Design review of a minibinder against a Fodinibius core-binding domain

The target is a core-binding (CB) domain-containing protein from Fodinibius, possibly a single domain of it.

Target sequence: MAQSPLLSKMRTEIRRQQYSYFTERAYIKWVVQFVKYHNMQHPSELDEEDVLRFLIYLEENKEYSLPIQKQALCALLFLYDRILNKPLKTLSRPQVFES

Starting binder: MNLKNLTKEQFEEMVREYSKVRAMQLGKPDEELGRKMFSAAKNFDDIDDLEDYLSKELGASEEDIEIFILVAAEKYNEFFKKQ

In silico complex, binder last:
């Protein structure tokens, strides 16, 4: 299980960004699923290849719609960029003109 | 924060998307259940209370509630994306 401090930080930041409570619950679900997929290893110990492996697993083993698959990606990008301060280089693609 | 501000068209689009995703995940569409869940969501400001209602009063399974949450998050963001 993702640790309580990690999820607390996520909830605080999601609420600070004024996202809906649906987004909060959805992102938490995706992060928990990601942690479970990696045998309860803390996300700070994982890297971009571990994120990619989870996303490929979802695509190959679950029949989510494309928007829902993108939602999972967005949740993990939020986790790594906003909570862990470890932006994922390939999956987030630099958007220098938008930052 | 909740679904009170949906137009009729937005509400029906959420229902259709829920039913589509349910068919993909569980093998069977269900617009009637989707409509009941999205209608109920208009009356709750706390997602734990909403999920409890969906489970206990509507008899929605854990899978139904999960799909509902994912679709609601996706469509709400689409309709009310901050600029």
């Amino acid at each position: 299980m993702a640790q309580s401090p990690l999820l607390s930080k996520m909830r605080t930041e999601i609420r600070r960004q004024q996202y809906s409570y649906f987004t909060e619950r959805a992102y938490i679900k995706w992060v928990v699923q990601f942690v479970k997929y990696h045998n309860m290893q803390h996300p700070s110990e994982l890297d971009e290849e571990d994120v990619l492996r989870f996303l490929i697993y979802l695509e190959e083993n679950k029949e989510y719609s494309l928007p829902i698959q993108k939602q999972a990606l967005c949740a993990l990008l939020f986790l790594y960029d906003r909570i862990l301060n470890k932006p994922l280089k390939t999956l987030s693609r630099p958007q220098v003109f938008e930052s | 924060m909740n679904l009170k501000n949906l137009t009729k068209e937005q509400f029906e689009e959420m229902v259709r998307e829920y039913s589509k995703v349910r068919a993909m995940q569980l093998g069977k569409p269900d617009e009637e259940l989707g409509r009941k869940m999205f209608s109920a969501a208009k009356n709750f400001d706390d997602i734990d209370d909403l999920e409890d209602y969906l489970s206990k009063e509507l008899g929605a399974s854990e899978e139904d509630i999960e799909i509902f949450i994912l679709v609601a998050a996706e469509k709400y963001n689409e309709f009310f994306k901050k600029q």

All structures and effects described here are computed predictions of the binding interface, not measurements.

With leucine in place of Ile47 and threonine in place of Ile69, the binder is predicted to underperform the starting design. Leu47 keeps its hold on target Tyr21, Phe22 and Arg25, while the smaller, more polar Thr69 retains Arg25 but loses Phe22 and Ala26. Reduced packing may be the cost, though the two changes cannot be separated. The starting binder remains the working design.

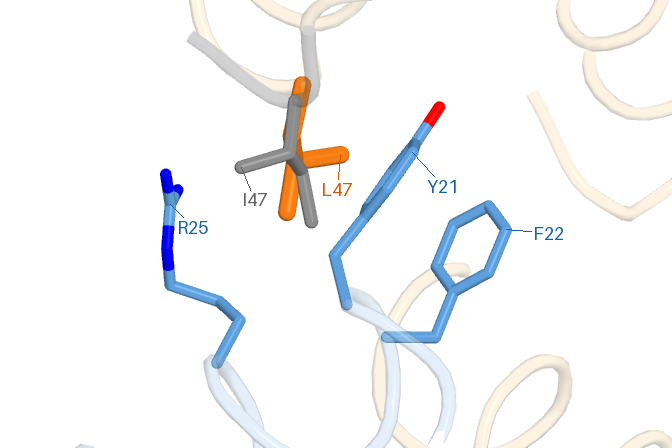
Leucine in place of Ile47 beside target Tyr21, Phe22 and Arg25, with the old side chain gray, the new one orange and the target's residues blue. Dashes in these pictures mark polar contacts in a single prediction; a bond that most other predictions lack is treated as absent in the text.

The next round puts arginine in place of Ala73 and leucine in place of Tyr76, and predicted engagement of the target wanes sharply. Ala73 originally sits against target Phe22 and Tyr76 against target Ser20, but the variant cannot be placed reliably. A long, charged arginine may not fit where a methyl group does. Both changes are dropped.

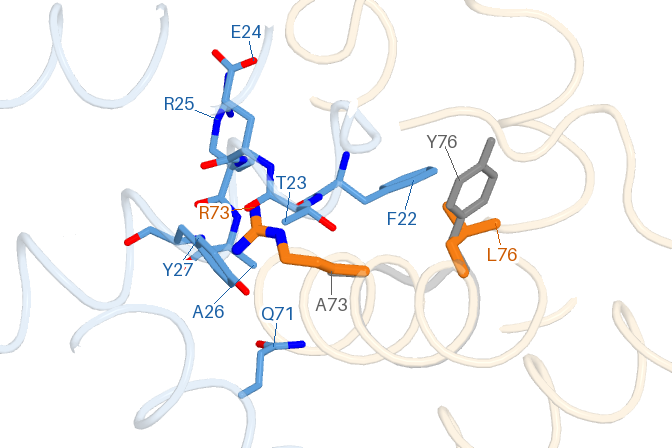
Arginine in place of Ala73 and leucine in place of Tyr76, overlaid on the earlier pose with target Phe22 through Tyr27 and Gln71.

Aspartate in place of Glu66 and glutamine in place of Lys82 leave the modelled interaction essentially undisturbed. Glu66 only grazes target Lys29 and Tyr64, whereas Asp66 forms a salt bridge with Lys29. Position 82 trades a faint touch on target Gln17 for faint ones on Gln18 through Ser20. The new charge pair brings no evident net gain, and neither change is kept.

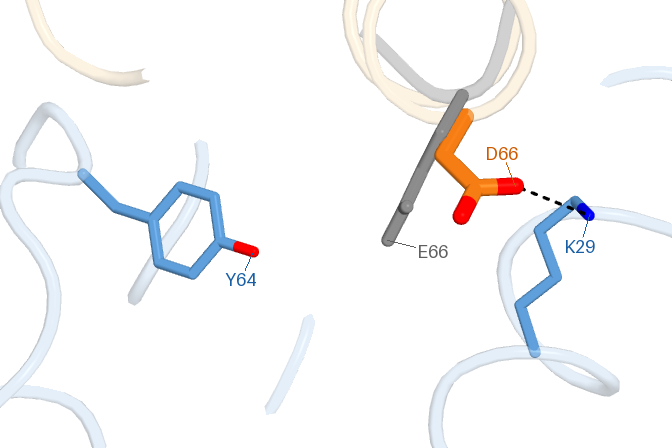
Aspartate in place of Glu66, with target Lys29 and Tyr64.

With glycine in place of Lys82, the binder is expected to roughly match the working design. Only a glancing contact with target Gln17 disappears, suggesting that this side chain in the binder's tail contributes little. Lysine stays.

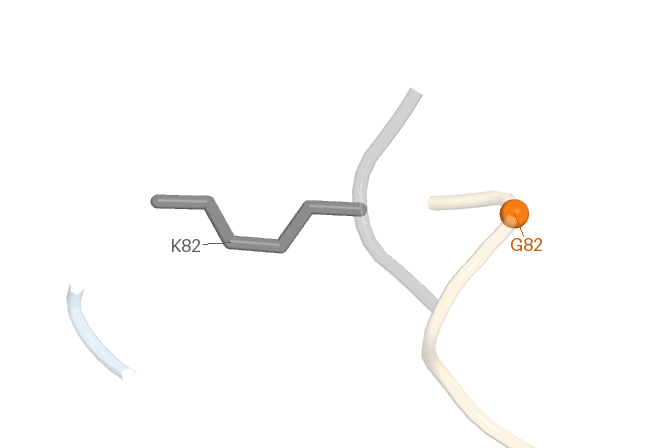
Glycine in place of Lys82, with the old binder overlaid on the new pose and no target residue near enough to draw.

Given glutamate in place of Asp64 and aspartate in place of Asn77, computed engagement intensifies. Binder position 64 has no lasting target contact either way. Asn77 has none either, but Asp77, on the binder's fourth helix, hydrogen bonds to target Thr23. A carboxylate is a strong acceptor for a hydroxyl, making this the likelier source of the gain, although it is not tested alone. Both changes enter the working design.

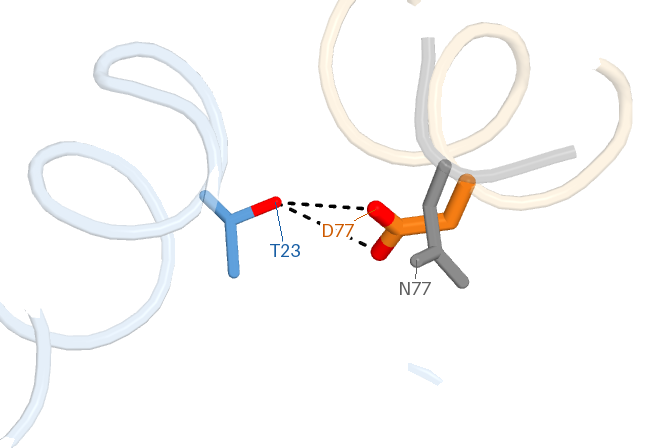
Aspartate in place of Asn77, with target Thr23.

Owing to arginine in place of Glu51 and asparagine in place of Ala72, the predicted interaction is severely undermined. No dependable complex emerges. Glu51, on the third helix, had paired with target Arg25, and Ala72 had rested against target Phe22. Charge repulsion is a plausible cause, with an unknown share from the asparagine. Neither is retained.

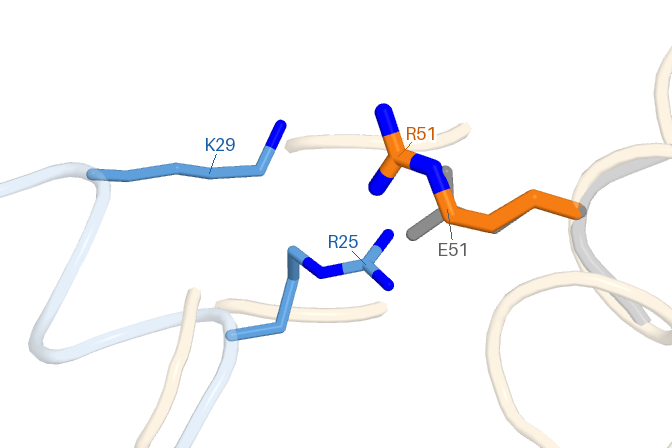
Arginine in place of Glu51, overlaid on the earlier pose with target Arg25 and Lys29.

With histidine in place of Met24, the binder falls short of the working design in prediction. Methionine, on the first helix, lies along the target loop of Glu63, Tyr64 and Ser65. Histidine exchanges that packing for a hydrogen bond to the Glu63 backbone, and binder Leu50 and Ile69 slip away from target Phe22. A flexible, nonpolar chain seems to suit this spot better, so Met24 stays.

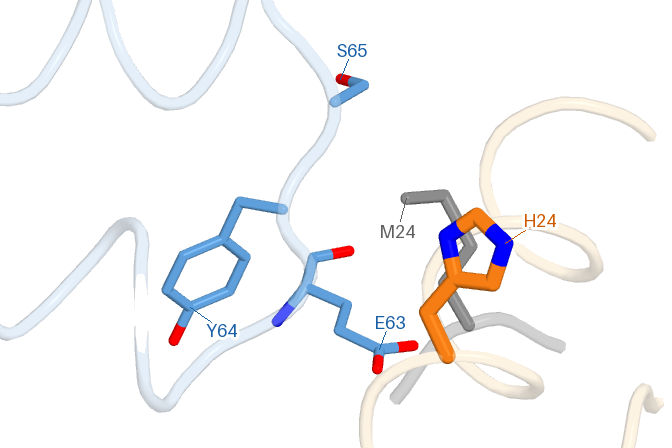
Histidine in place of Met24, with target Glu63, Tyr64 and Ser65.

For tryptophan in place of Met1 together with tyrosine in place of Leu50, modelled engagement drops steeply. Trp1 meets target Tyr21 and Phe22, where methionine only brushes Ser20 and Tyr21, but Tyr50 loses leucine's close fit against Phe22. Binder Phe44 also loses its backbone hydrogen bond to target Tyr21, and binder Asp48 its salt bridge to target Arg25. The added bulk may pry this region apart. Both changes are discarded.

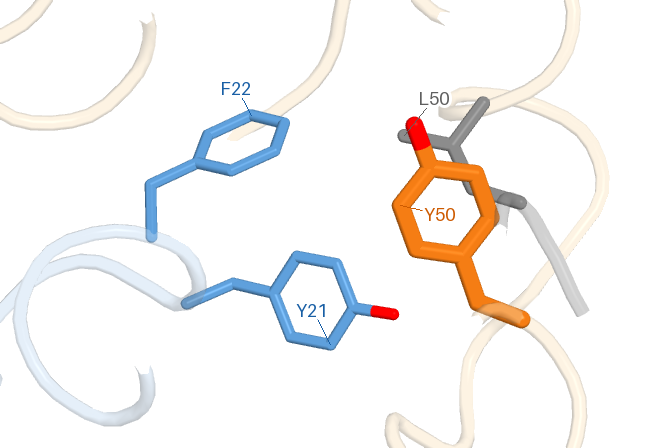
Tyrosine in place of Leu50, with target Tyr21 and Phe22.

Threonine in place of Ile69 and arginine in place of Lys81 reinforce the predicted interaction. Lys81 has no persistent partner, whereas Arg81 hydrogen bonds to the backbone of target Gln17 and lies against Tyr19, as suits a flat group rich in hydrogen bond donors. Thr69 keeps target Phe22 but gives up Arg25 and Ala26. The first helix also resettles: binder Val21 and Met24 reach target Pro67, Met24 leaves target Glu63 and Tyr64, and binder Gln25 bonds to the target Ser65 backbone. Since Thr69 also appears in the weaker first round, arginine is the more tempting explanation, but neither is isolated. Both are carried forward.

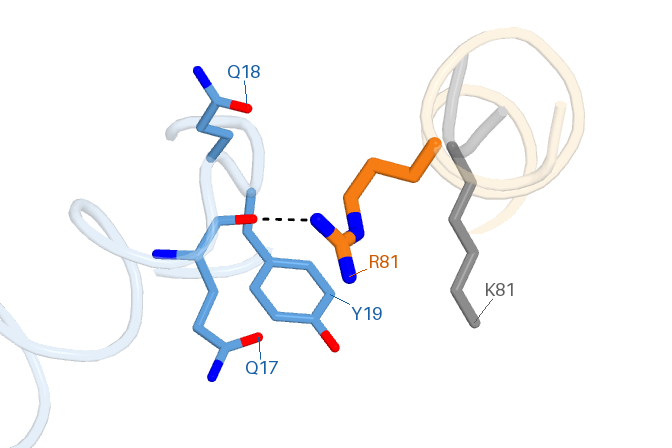
Arginine in place of Lys81, with the old binder overlaid on the new pose beside target Gln17, Gln18 and Tyr19.

With leucine in place of Met1 and phenylalanine in place of Leu3, the binder is computed to trail the working design. Position 1 moves from target Ser20 to Phe22, which position 3 continues to touch. Binder Asp77 gains a hydrogen bond to target Ser20, but binder Phe68 loses Phe22 and the Phe44 backbone loses its bond to target Tyr21. The newcomers may crowd an already occupied site, and neither is kept.

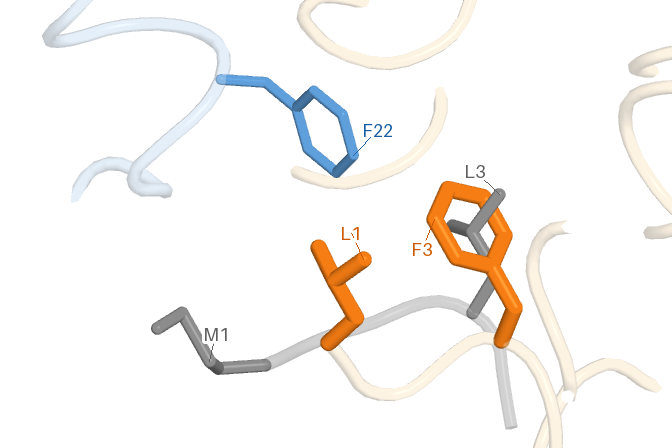
Leucine in place of Met1 and phenylalanine in place of Leu3, with the old binder overlaid on the new pose beside target Phe22.

With methionine in place of Glu51, predicted engagement persists almost unchanged. The salt bridge to target Arg25 gives way to packing against the same residue, so that charge pair appears replaceable. The working design keeps glutamate.

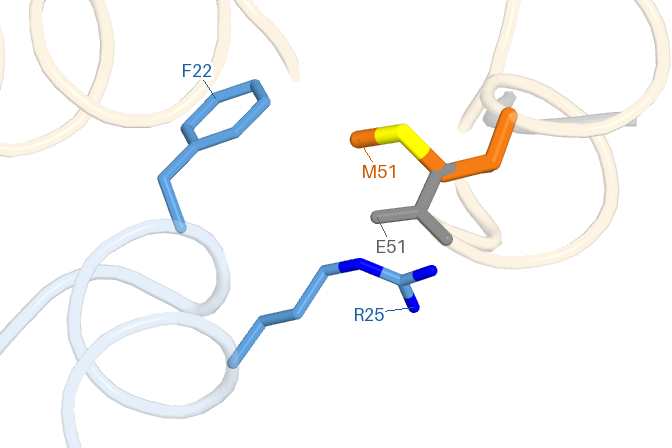
Methionine in place of Glu51, with target Phe22 and Arg25.

Phenylalanine in place of Glu66 and leucine in place of Ala73 badly undermine the modelled interaction. In the working design, Glu66 pairs with target Lys29 and Ala73 nestles against target Phe22 and Thr23, while the variant finds no credible binding position. Either larger side chain could be responsible, and both are rejected.

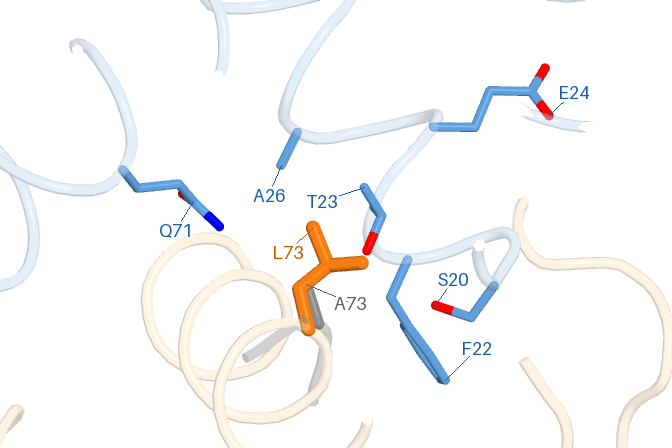
Leucine in place of Ala73, overlaid on the earlier pose with target Ser20, Phe22, Thr23, Glu24, Ala26 and Gln71.

With isoleucine in place of Asp77, the binder is predicted to perform far below the working design. Aspartate here lies against target Tyr19, but isoleucine holds no lasting contact, the binder shifts, and its Arg81 loses the backbone of target Gln17. Isoleucine cannot offer the hydrogen bonds seen earlier from aspartate, which suggests that this polar group helps position the binder. Asp77 stays.

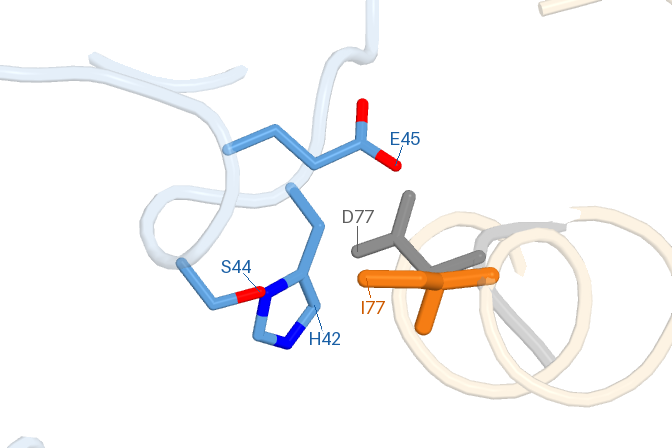
Isoleucine in place of Asp77, with the old binder overlaid on the new pose and target His42, Ser44 and Glu45 drawn.

When leucine in place of Ala73 is tried alone, computed engagement falls drastically. The close fit against target Phe22 and Thr23 gives way to a complex too uncertain to interpret. This change could by itself account for the result of its pairing with Phe66. Taken with the arginine variant, it implies little spare room at position 73, and alanine is retained.

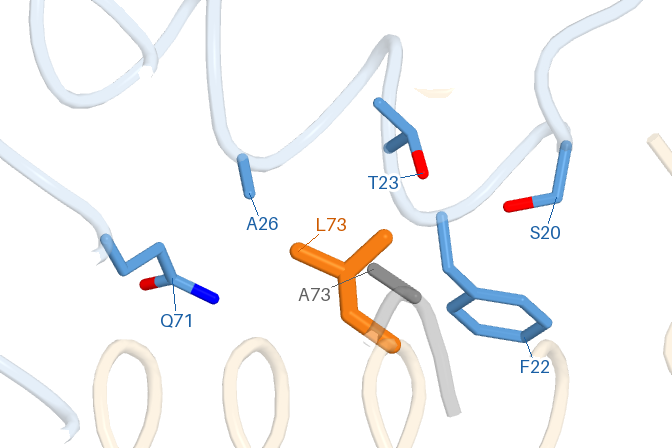
Leucine in place of Ala73, with target Ser20, Phe22, Thr23, Ala26 and Gln71.

Histidine in place of Tyr76 leaves the expected interaction about where it was. Both rings rest against target Ser20, so tyrosine's hydroxyl and greater size seem unnecessary. The change is not adopted.

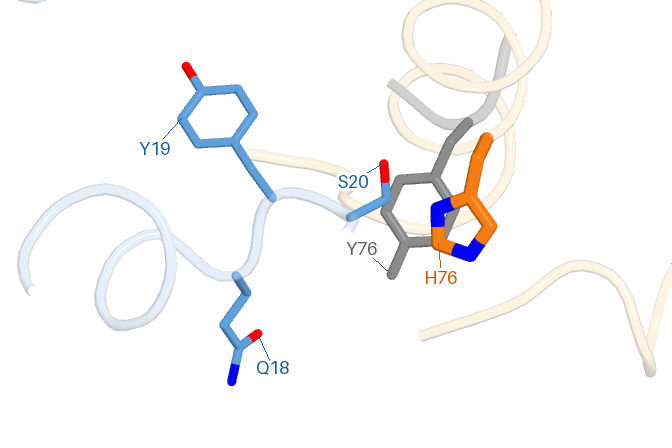
Histidine in place of Tyr76, with target Gln18, Tyr19 and Ser20.

With isoleucine in place of Glu51, the binder underperforms the working design by a wide predicted margin. Like methionine, isoleucine touches target Arg25 without a salt bridge, so lost charge alone is a poor explanation. Binder Leu70 gains target Ala26, Trp30 and a backbone bond to Gln71, while the first helix loses target Pro67 and the Ser65 backbone. A stiff, branched side chain may tilt the binder where a flexible one adapts. Glu51 remains.

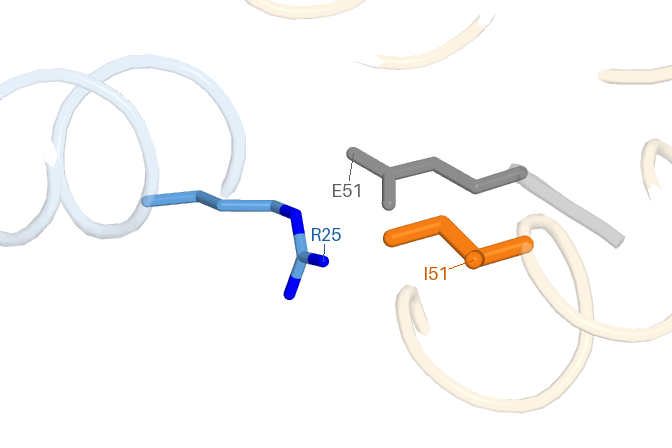
Isoleucine in place of Glu51, with target Arg25.

With tyrosine in place of Gln25 and isoleucine in place of Leu70, modelled engagement weakens greatly. The variant has no trustworthy placement. Gln25 had hydrogen bonded to both the backbone and side chain of target Ser65 while touching Tyr64 and Ile68, and Leu70 had met target Ile68 and Gln71. Tyrosine probably cannot reproduce the amide's bonding, but either change could be at fault. Both are dropped.

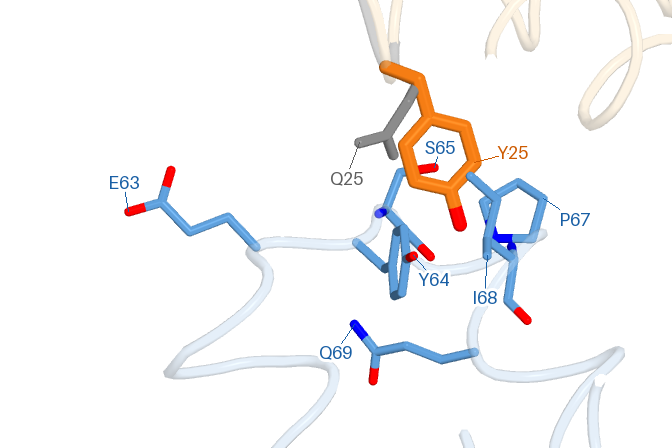
Tyrosine in place of Gln25, overlaid on the earlier pose with target Glu63, Tyr64, Ser65, Pro67, Ile68 and Gln69.

Due to methionine in place of Glu66, the predicted interaction is reinforced. Position 66, on the fourth helix, leaves its salt bridge with target Lys29 and settles against target Tyr64 and Ile68, while binder Glu51 takes over the pairing with Lys29. The binder thus appears to gain hydrophobic contact without leaving the lysine unpartnered. Met66 joins the working design.

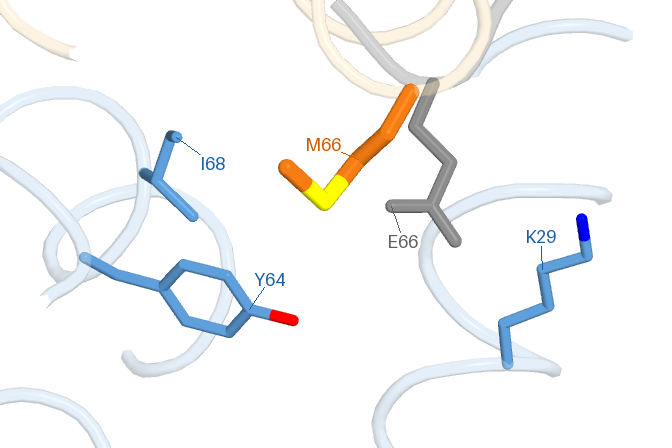
Methionine in place of Glu66, with target Lys29, Tyr64 and Ile68.

With glutamate in place of Ala72, the binder is predicted to be about level with the working design. Position 72 still touches target Phe22, which binder Met1 and Tyr76 now also reach, and the binder's Ala73 backbone bonds to target Thr23. These gains may be offset by binder Leu50 leaving Phe22, Phe44 losing target Tyr21 and Glu51 losing target Lys29. Alanine stays.

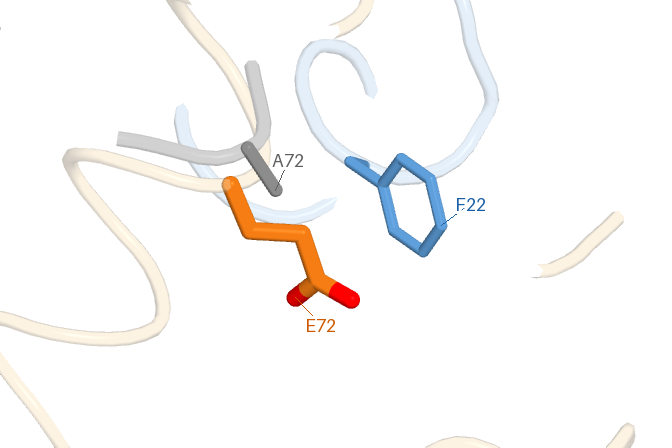
Glutamate in place of Ala72, with target Phe22.

The best design overall carries Glu64, Met66, Thr69, Asp77 and Arg81. It is predicted to be far better than the starting binder, with a confidently modelled interface.

Final binder: MNLKNLTKEQFEEMVREYSKVRAMQLGKPDEELGRKMFSAAKNFDDIDDLEDYLSKELGASEEEIMIFTLVAAEKYDEFFRKQ

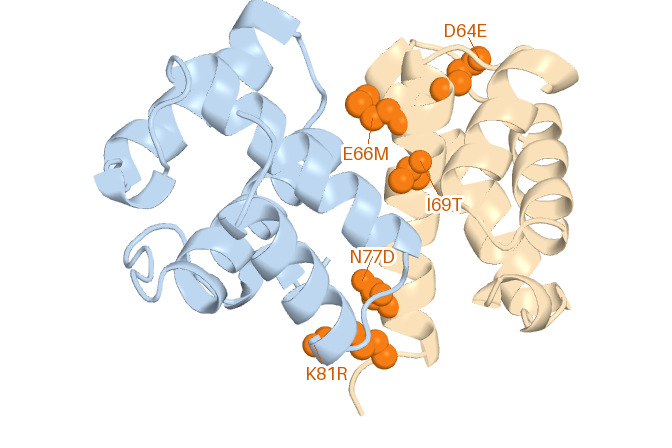
The whole final complex, with the target pale blue, the binder pale orange and side chains that differ from the start as orange spheres.

The predictions favor a binder that surrounds target Phe22 with a close-fitting, mostly nonpolar pocket, here made of Leu3, Ile47, Leu50, Phe68, Thr69, Ala72 and Ala73, with the Phe44 backbone bonding to target Tyr21 alongside. On one flank they favor polar anchors: aspartate at binder position 77 for target Ser20 and Thr23 and, less certainly, arginine at 81 for target Gln17 through Tyr19. On the other they favor methionine at 66 against target Tyr64 and Ile68, with Val21 and Met24 over target Pro67, Leu70 by target Ile68 and Gln71, and Gln25 bonding to the target's Glu63 to Ser65 loop. Acidic residues at binder positions 48 and 51 complement target Arg25 and Lys29, though methionine also serves at 51.

Binder positions 72, 76 and 82 show some latitude. The predictions argue most clearly against enlarging Ala73, placing isoleucine at 51 or 77, and putting histidine at 24. From paired changes only, they also caution against a positive charge at 51, an aromatic ring at 25, and extra aromatic bulk around target Tyr21 and Phe22.